The target was an HTH hxlR-type domain-containing protein from Pseudomonas.

Target sequence: MVLRDALYGLRRFDEFQRSLGIATNTLTRRLTDLVTASLLEHRPYQSNPPRFEYLLTEAGRDLRPVILTLMA

Starting minibinder: HRKAKLKRLLKRIDRNLKFAFNTIKKLVKKMASSDATSKAKIKYFETIMQILKMDYVEFLVKRHPEMAKEIEAELKKLYEKYVKQYAEEHAND

Predicted starting complex, target first:
Amino acid sequence: MVLRDALYGLRRFDEFQRSLGIATNTLTRRLTDLVTASLLEHRPYQSNPPRFEYLLTEAGRDLRPVILTLMA
Amino acid sequence: HRKAKLKRLLKRIDRNLKFAFNTIKKLVKKMASSDATSKAKIKYFETIMQILKMDYVEFLVKRHPEMAKEIEAELKKLYEKYVKQYAEEHAND
Repeated sequence: MVLRDALYGLRRFDEFQRSLGIATNTLTRRLTDLVTASLLEHRPYQSNPPRFEYLLTEAGRDLRPVILTLMA
Repeated sequence: HRKAKLKRLLKRIDRNLKFAFNTIKKLVKKMASSDATSKAKIKYFETIMQILKMDYVEFLVKRHPEMAKEIEAELKKLYEKYVKQYAEEHAND
């Protein structure tokens, strides 16, 4: 689950991919859905070469009790 | 004993989705601007509930593959119930 991994501090696409073991196109769609819902923010953290990370928003962090309860 | 196990699982799902519903209501209230429309709030609530439902179904089916159809049906039912309930509570905002 992407949100649970983000709560544990994973941020880069390759980190999520290694943790979840899912296809690239599936992970891209799940991360895009989370950004669209304002639960993650897609941010550059380096410009040369450009590199990006996915950061939990305040809304994403507010879901922590739900995520932990559902995945218990 | 399968019947009893399924009954306990469905009760747990029901309880956990009620908790998710109440938490997401608070989140939408906190995140919505003062000028957000009822339609926008309902859409945002629906979107978050759908993401969590999908992830929870996937998690539960992996752990209880023999009950996959029942899990999917219960979570579809609860998702529809809570989206409808949220929409009714906020129809005139």

All structures and binding outcomes here were computed from models of the complex, not measured.

## Candidate 1: A20G+E58A

In the starting binder, the initial working design, A20 grazed target V66 and E58 formed a salt bridge with target R30. Against the target, A20G+E58A was predicted to make a far worse binder. The bridge vanished and the binder moved, losing contacts with target V66, L70 and A72. The missing charge and glycine's tendency to weaken a helix were both plausible causes.

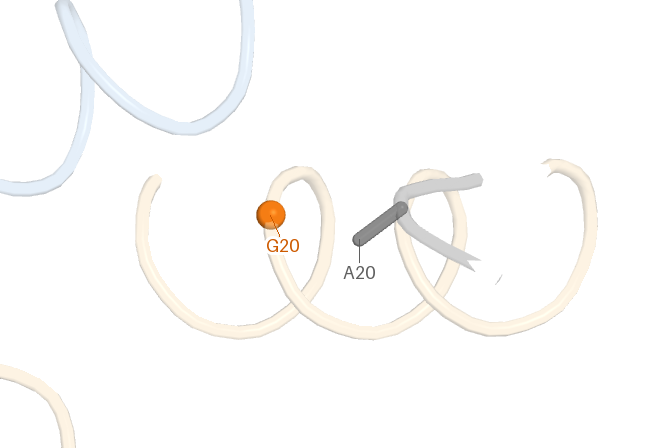
A20G, with no target residue close enough to draw; close-ups show old side chains in gray, new ones in orange and target residues in blue. Only one of the repeated predictions is pictured each time, with dashes for its possible hydrogen bonds; the text follows the consensus of the predictions, so the two can differ.

## Candidate 2: N16V+Y44V

Binder N16 rested on target L70, while Y44 lay against target A37 and hydrogen-bonded to its backbone. N16V+Y44V was a large predicted loss for binding. V44 made no lasting contact, and V16 met target T69 as the binder repositioned. Valine, short and poorly suited to helices, may have served neither site.

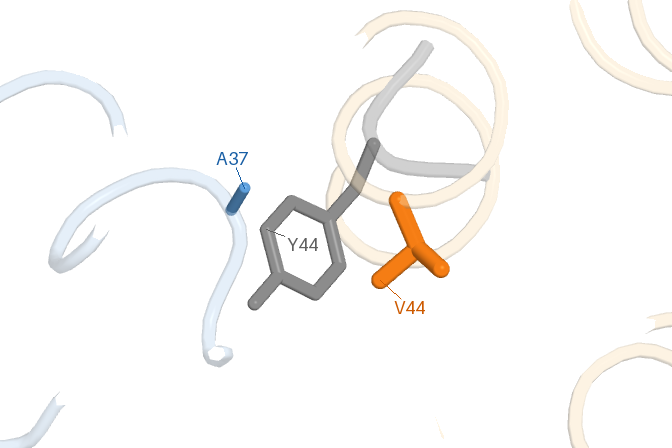
Y44V beside target A37, with the old binder overlaid on the new pose.

## Candidate 3: T47W+R63F

Binder T47 brushed target A37, and R63 had no regular partner. The predicted effect of T47W+R63F was that binding got much weaker. No reliable complex emerged, so crowding by the bulky tryptophan was only a guess.

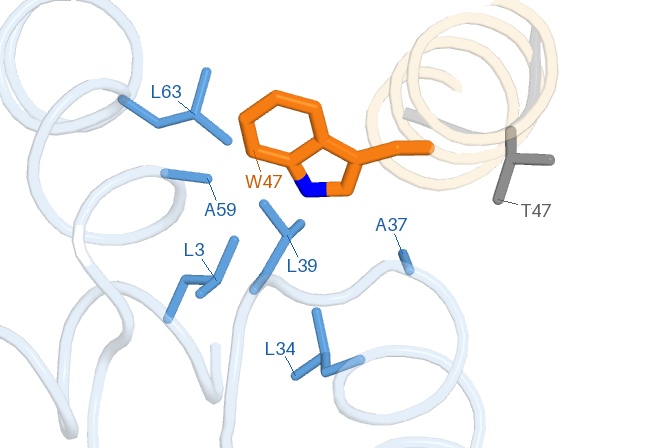
T47W overlaid on the earlier pose, near target L34, A37 and L39.

## Candidate 4: F19A+E58Q+F59Y

Binder F19 covered target P65, V66 and T69, E58 paired with target R30, and F59 touched target M71. Engineered into the working design, F19A+E58Q+F59Y greatly loosened predicted binding. None of the new residues held a contact, and the binder settled differently. Losing a broad nonpolar surface and a charge pair together probably explained it.

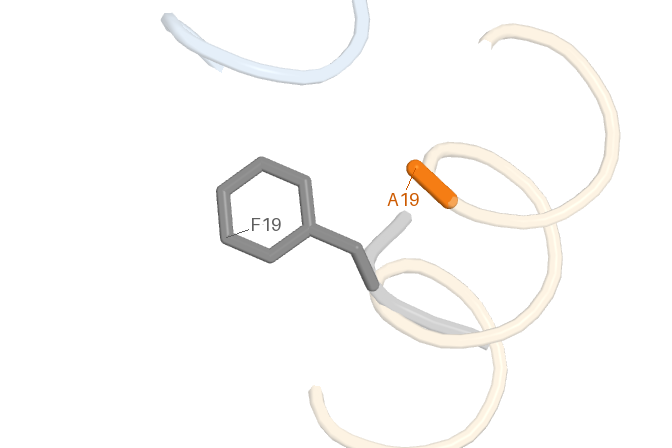
F19A, with the old binder overlaid on the new pose and no target residue close enough to draw.

## Candidate 5: T23L+Y44L+F59D

Binder T23 sat against target V66, Y44 against A37 and F59 against M71. With T23L+Y44L+F59D, predicted binding came out far weaker than for the working design. The binder could not be placed with confidence. Aspartate is a poor partner for methionine, making F59D a suspect, though it was never tried alone.

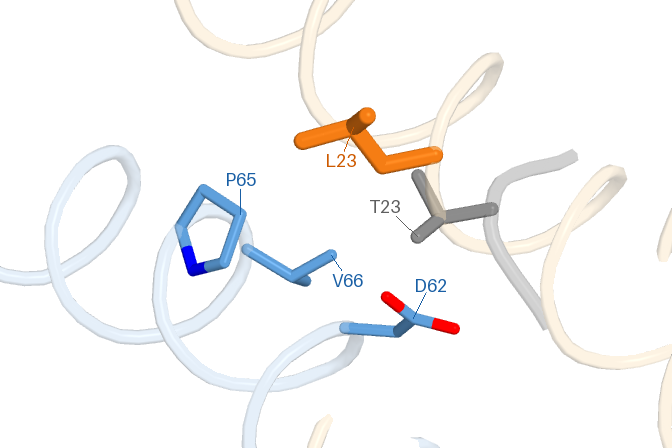
T23L near target D62, P65 and V66.

## Candidate 6: M31L+L52Y+D55V

Binder M31 touched target A59 and D55 touched target M1, while L52 skimmed a nonpolar patch of target M1, L63, V66, I67 and L70. M31L+L52Y+D55V made for a much worse binder in the model. The pose was too uncertain to read, although tyrosine may have been too large for that enclosed patch.

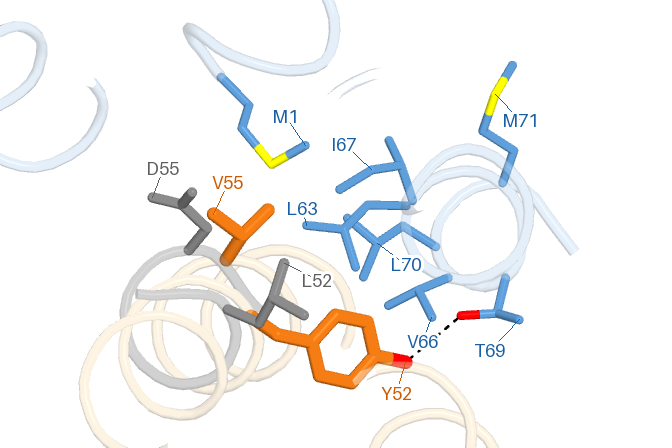
L52Y and D55V near target M1, L63, V66, I67 and L70.

## Candidate 7: A20G+L52E

Binder A20 and L52 both lightly touched the target's nonpolar surface around V66. A20G+L52E was computed to be a heavy loss for binding. Contacts hardly changed, but E52 put a charge among target L3, L63, V66, I67 and L70. Shedding its water there was probably costly, and the glycine may have contributed.

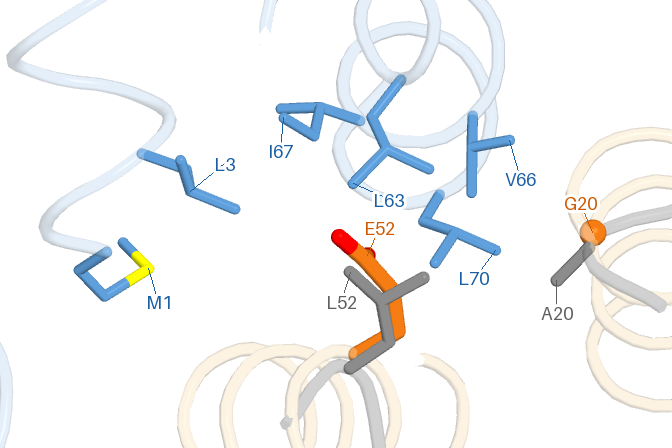
L52E and A20G near target L3, L63, V66, I67 and L70.

## Candidate 8: Y44D+R63Y

Binder Y44 held target A37 through packing and a backbone hydrogen bond, whereas R63 was unengaged. The expected effect of Y44D+R63Y was weaker binding. Neither replacement engaged the target, though binder I51 gained target D33. A short, charged aspartate seemed ill suited to the neighborhood of A37.

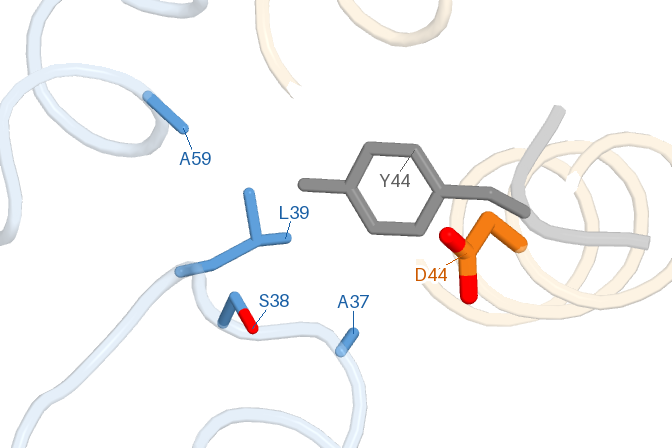
Y44D near target A37, S38, L39 and A59.

## Candidate 9: F21Y+M49F

Neither F21 nor M49 of the binder made lasting contact with the target. Built into the working design, F21Y+M49F loosened modeled binding. The new residues also stayed clear, yet the binder moved, its N16 trading target L70 for T69 and its F19 leaving V66. Direct contacts did not explain this; altered packing within the binder might have.

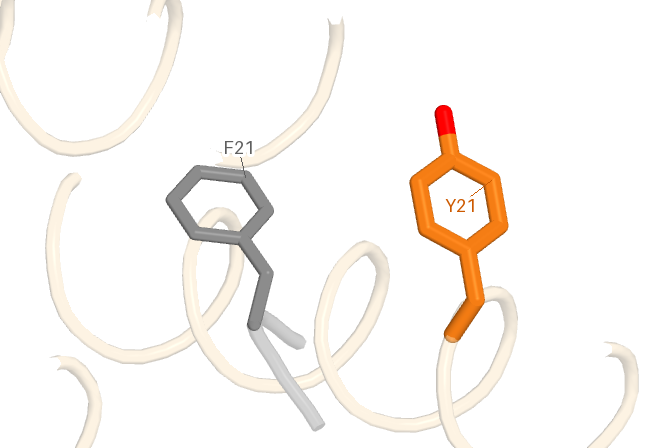
F21Y, with the old binder overlaid on the new pose and no target residue close enough to draw.

## Candidate 10: I48H+Y56I+F59I

Binder I48 lay at the edge of target L39 and L63, while Y56 and F59 covered target L70 and M71. With I48H+Y56I+F59I, computed binding came out far below that of the working design. No dependable pose was found. Removing two aromatic rings and adding a polar histidine plausibly eroded the nonpolar interface.

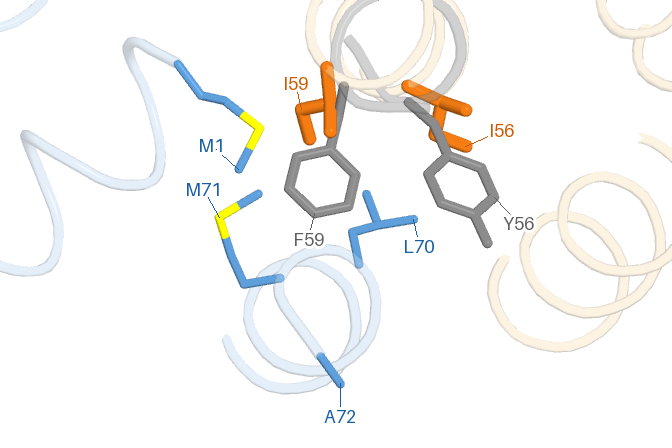
F59I and Y56I near target M1, L70, M71 and A72.

## Candidate 11: K30R+I48S

Binder K30 formed salt bridges with target E58 and D62, and I48 grazed target L39 and L63. K30R+I48S was predicted to make a much poorer binder. R30 on the binder kept only the D62 bridge, S48 lost touch, and binder L27 and M31 both left target A59. The small, polar serine may have left a gap, but its effect could not be separated from the arginine's.

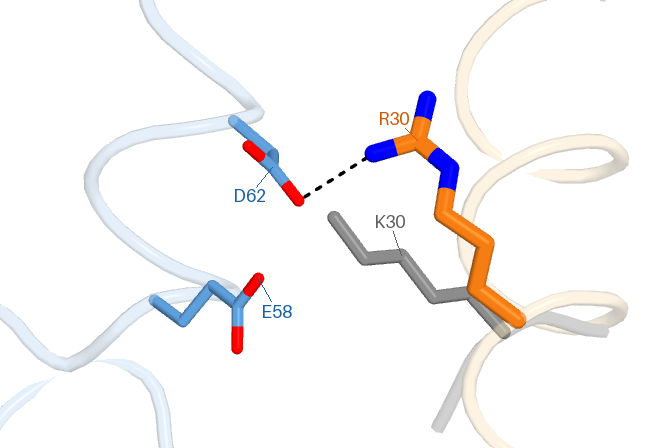
K30R beside target E58 and D62.

## Candidate 12: F19M+L27Y+Y44F

Binder F19 spanned target P65, V66 and T69, L27 nestled against A59 and L63, and Y44 bonded to the A37 backbone. F19M+L27Y+Y44F was a large loss for modeled binding. With no trustworthy complex, the cause stayed open; tyrosine may have overfilled the space at position 27.

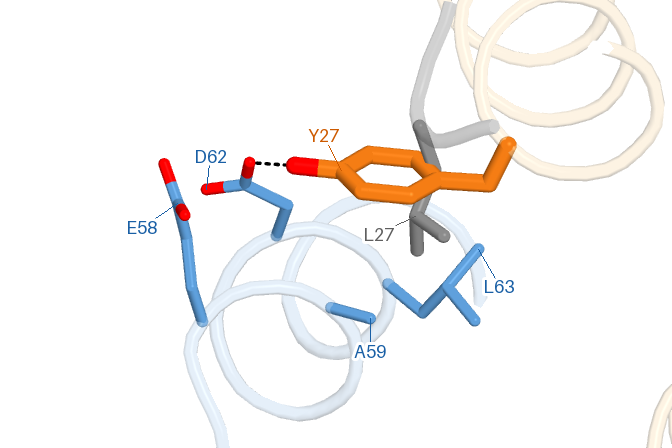
L27Y near target E58, A59, D62 and L63.

## Candidate 13: A20R+I51V+R63A

Binder A20 brushed target V66, I51 leaned on target L34, and R63 was free. The predicted effect of A20R+I51V+R63A was much weaker binding. R20 reached target T69 and A72 and hydrogen-bonded to the L70 backbone, but the binder was displaced. V51 lost L34, and binder Y56 lost L70. The new contacts apparently did not repay the disturbed packing.

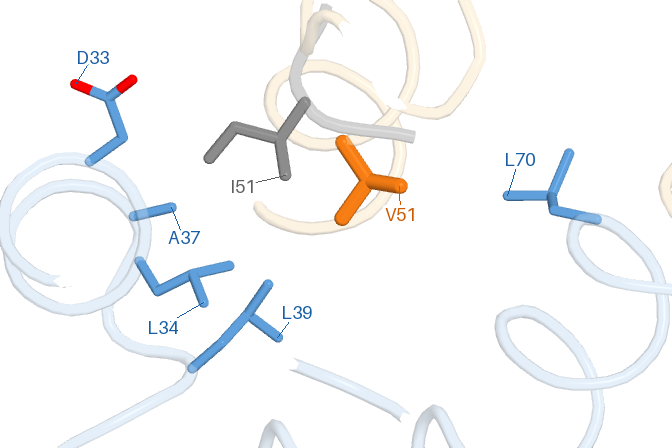
I51V near target D33, L34, A37, L39 and L70.

## Candidate 14: M54R+A91K

Binder M54, in the second helix, and A91, in the terminal loop, had no consistent target partners. Introduced into the working design, M54R+A91K tightened predicted binding, and both changes were carried forward. R54 formed a salt bridge with target D33 and lay along target R30, while K91 stayed unengaged. The bridge was the likeliest cause, apparently outweighing like-charge approaches of R54 to target R30 and of binder R63 to target R4.

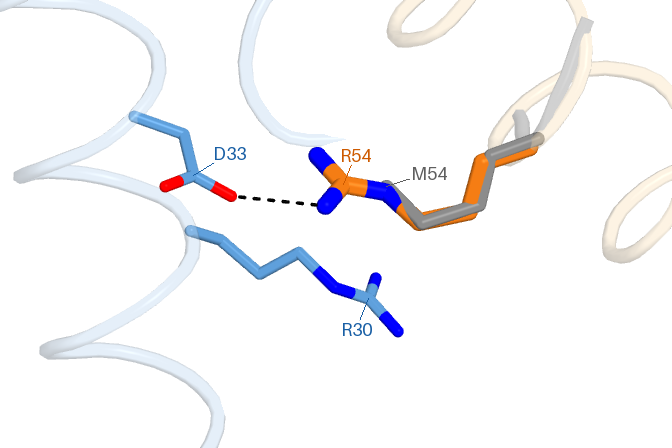
M54R beside target R30 and D33.

## Candidate 15: L27N+M31Y+M49F

Binder L27 and M31 shared target A59, L27 also touched L63, and M49 made no contact. With L27N+M31Y+M49F, predicted binding came out about equal to the working design's, and the changes were not kept. N27 hydrogen-bonded to the target A59 backbone and still touched L63. Y31 spread over target E58, A59 and D62, bonding to D62 and the E58 backbone. The cost of burying polar groups may have offset these bonds.

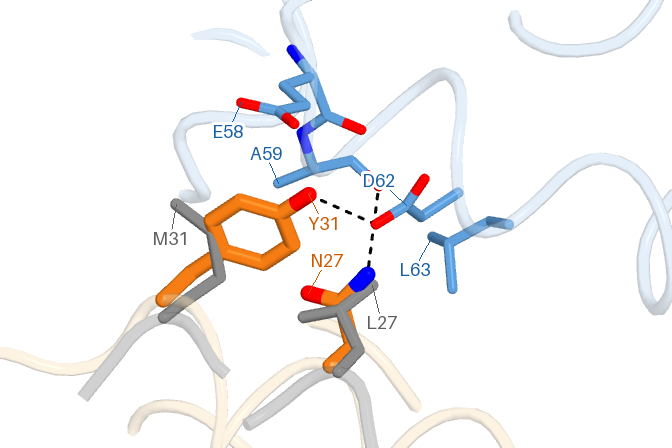
L27N and M31Y near target E58, A59, D62 and L63.

## Candidate 16: R12E+M31Y+Y44L

Binder R12 by now only grazed target A72, while M31 touched A59 and Y44 held A37. R12E+M31Y+Y44L made for an essentially unchanged binder in the model and was set aside. E12 lost contact, L44 touched A37 without a hydrogen bond, and Y31 again bonded to target D62. Either the gains and losses canceled, or each was small.

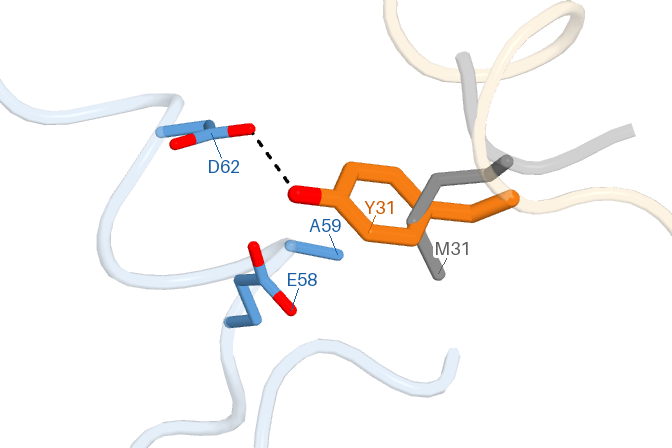
M31Y beside target E58, A59 and D62.

## Candidate 17: M31Y+T47N+K53Y

Binder M31 touched target A59, T47 skimmed target A37, and K53 had no partner. M31Y+T47N+K53Y was a predicted gain for binding and became the working design. Y31 covered target E58, A59 and D62 and hydrogen-bonded to D62, N47 settled on A37, and Y53 stayed clear. Binder Y44 lost its hold on A37, and K30 its bridge to target E58. The tyrosine's wider coverage may have helped, but both earlier candidates carrying it were neutral, so the credit belonged to the combination.

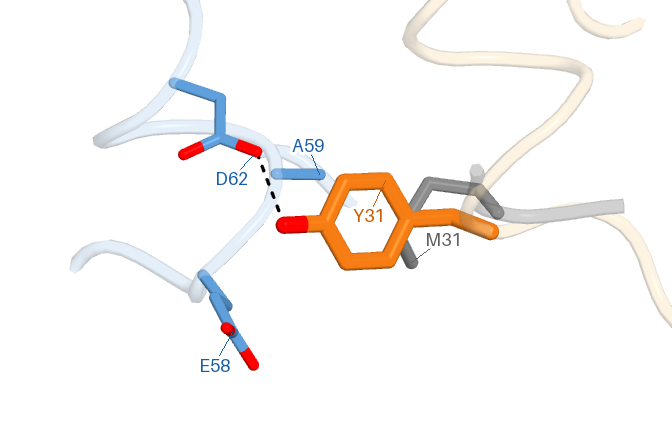
M31Y next to target E58, A59 and D62.

## Candidate 18: L27N+Y44L

Binder L27 rested on target A59 and L63, and Y44 now only brushed target A37, S38 and A59. The computed effect of L27N+Y44L was that binding got neither stronger nor weaker, so the working design stood. N27 kept both neighbors and bonded to the A59 backbone. L44 took up A37 as binder N47 let go, which suggested an even exchange.

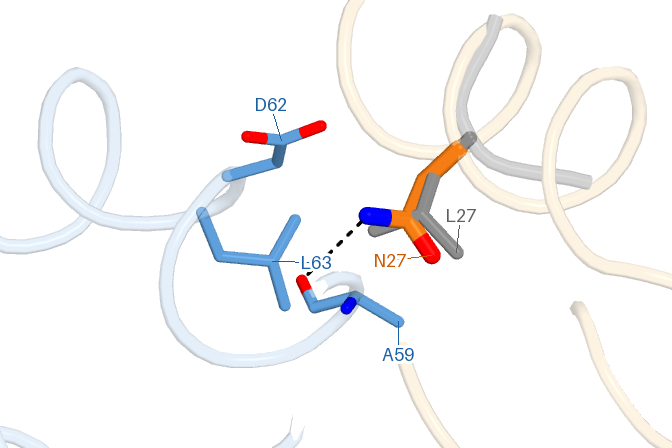
L27N near target A59, D62 and L63.

## The resulting design

Candidate 17 was the best overall, carrying M31Y+T47N+K53Y+M54R+A91K. It was predicted to bind far better than the starting binder, with a confidently modeled interface.

Final sequence: HRKAKLKRLLKRIDRNLKFAFNTIKKLVKKYASSDATSKAKIKYFENIMQILYRDYVEFLVKRHPEMAKEIEAELKKLYEKYVKQYAEEHKND

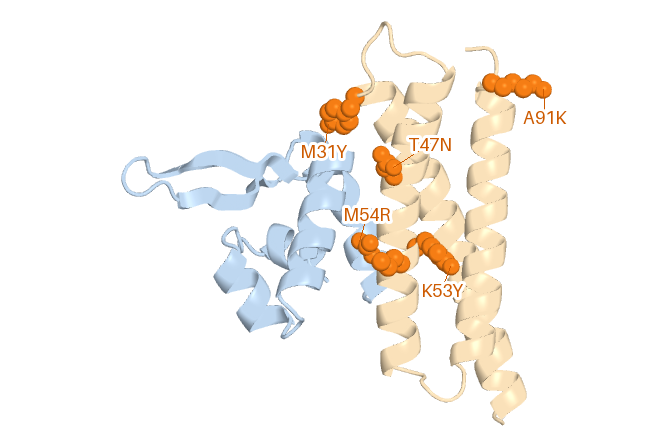
The final complex, with the target in pale blue, the binder in pale orange and side chains that differ from the start as orange spheres.

## What the predictions favored

Because changes always came in groups, preferences at single positions remained inferences. The predictions favored a largely nonpolar center: aromatic binder F19 over target P65, V66 and T69, aromatic Y56 and F59 on L70 and M71, and aliphatic I48, I51 and L52 toward L39, L34 and the V66 patch. Binder N16, T23 and D55 added contacts with target L70, V66 and M1. Position 20 was best left as alanine, and position 27 accepted leucine or asparagine.

At the edges, the models favored complementary polar groups: binder K30 and Y31 at target D62, R54 at target D33, and E58 at target R30. Target A37 could be covered by tyrosine or leucine at binder position 44, or by asparagine at 47.

The combinations to avoid were those that put polar or charged groups at binder positions 48, 52 or 59, replaced F19, neutralized E58, placed glycine or arginine at 20, or introduced large rings at 27, 47 or 52. Added hydrogen bonds alone did not ensure stronger predicted binding, and both advances kept the nonpolar center intact.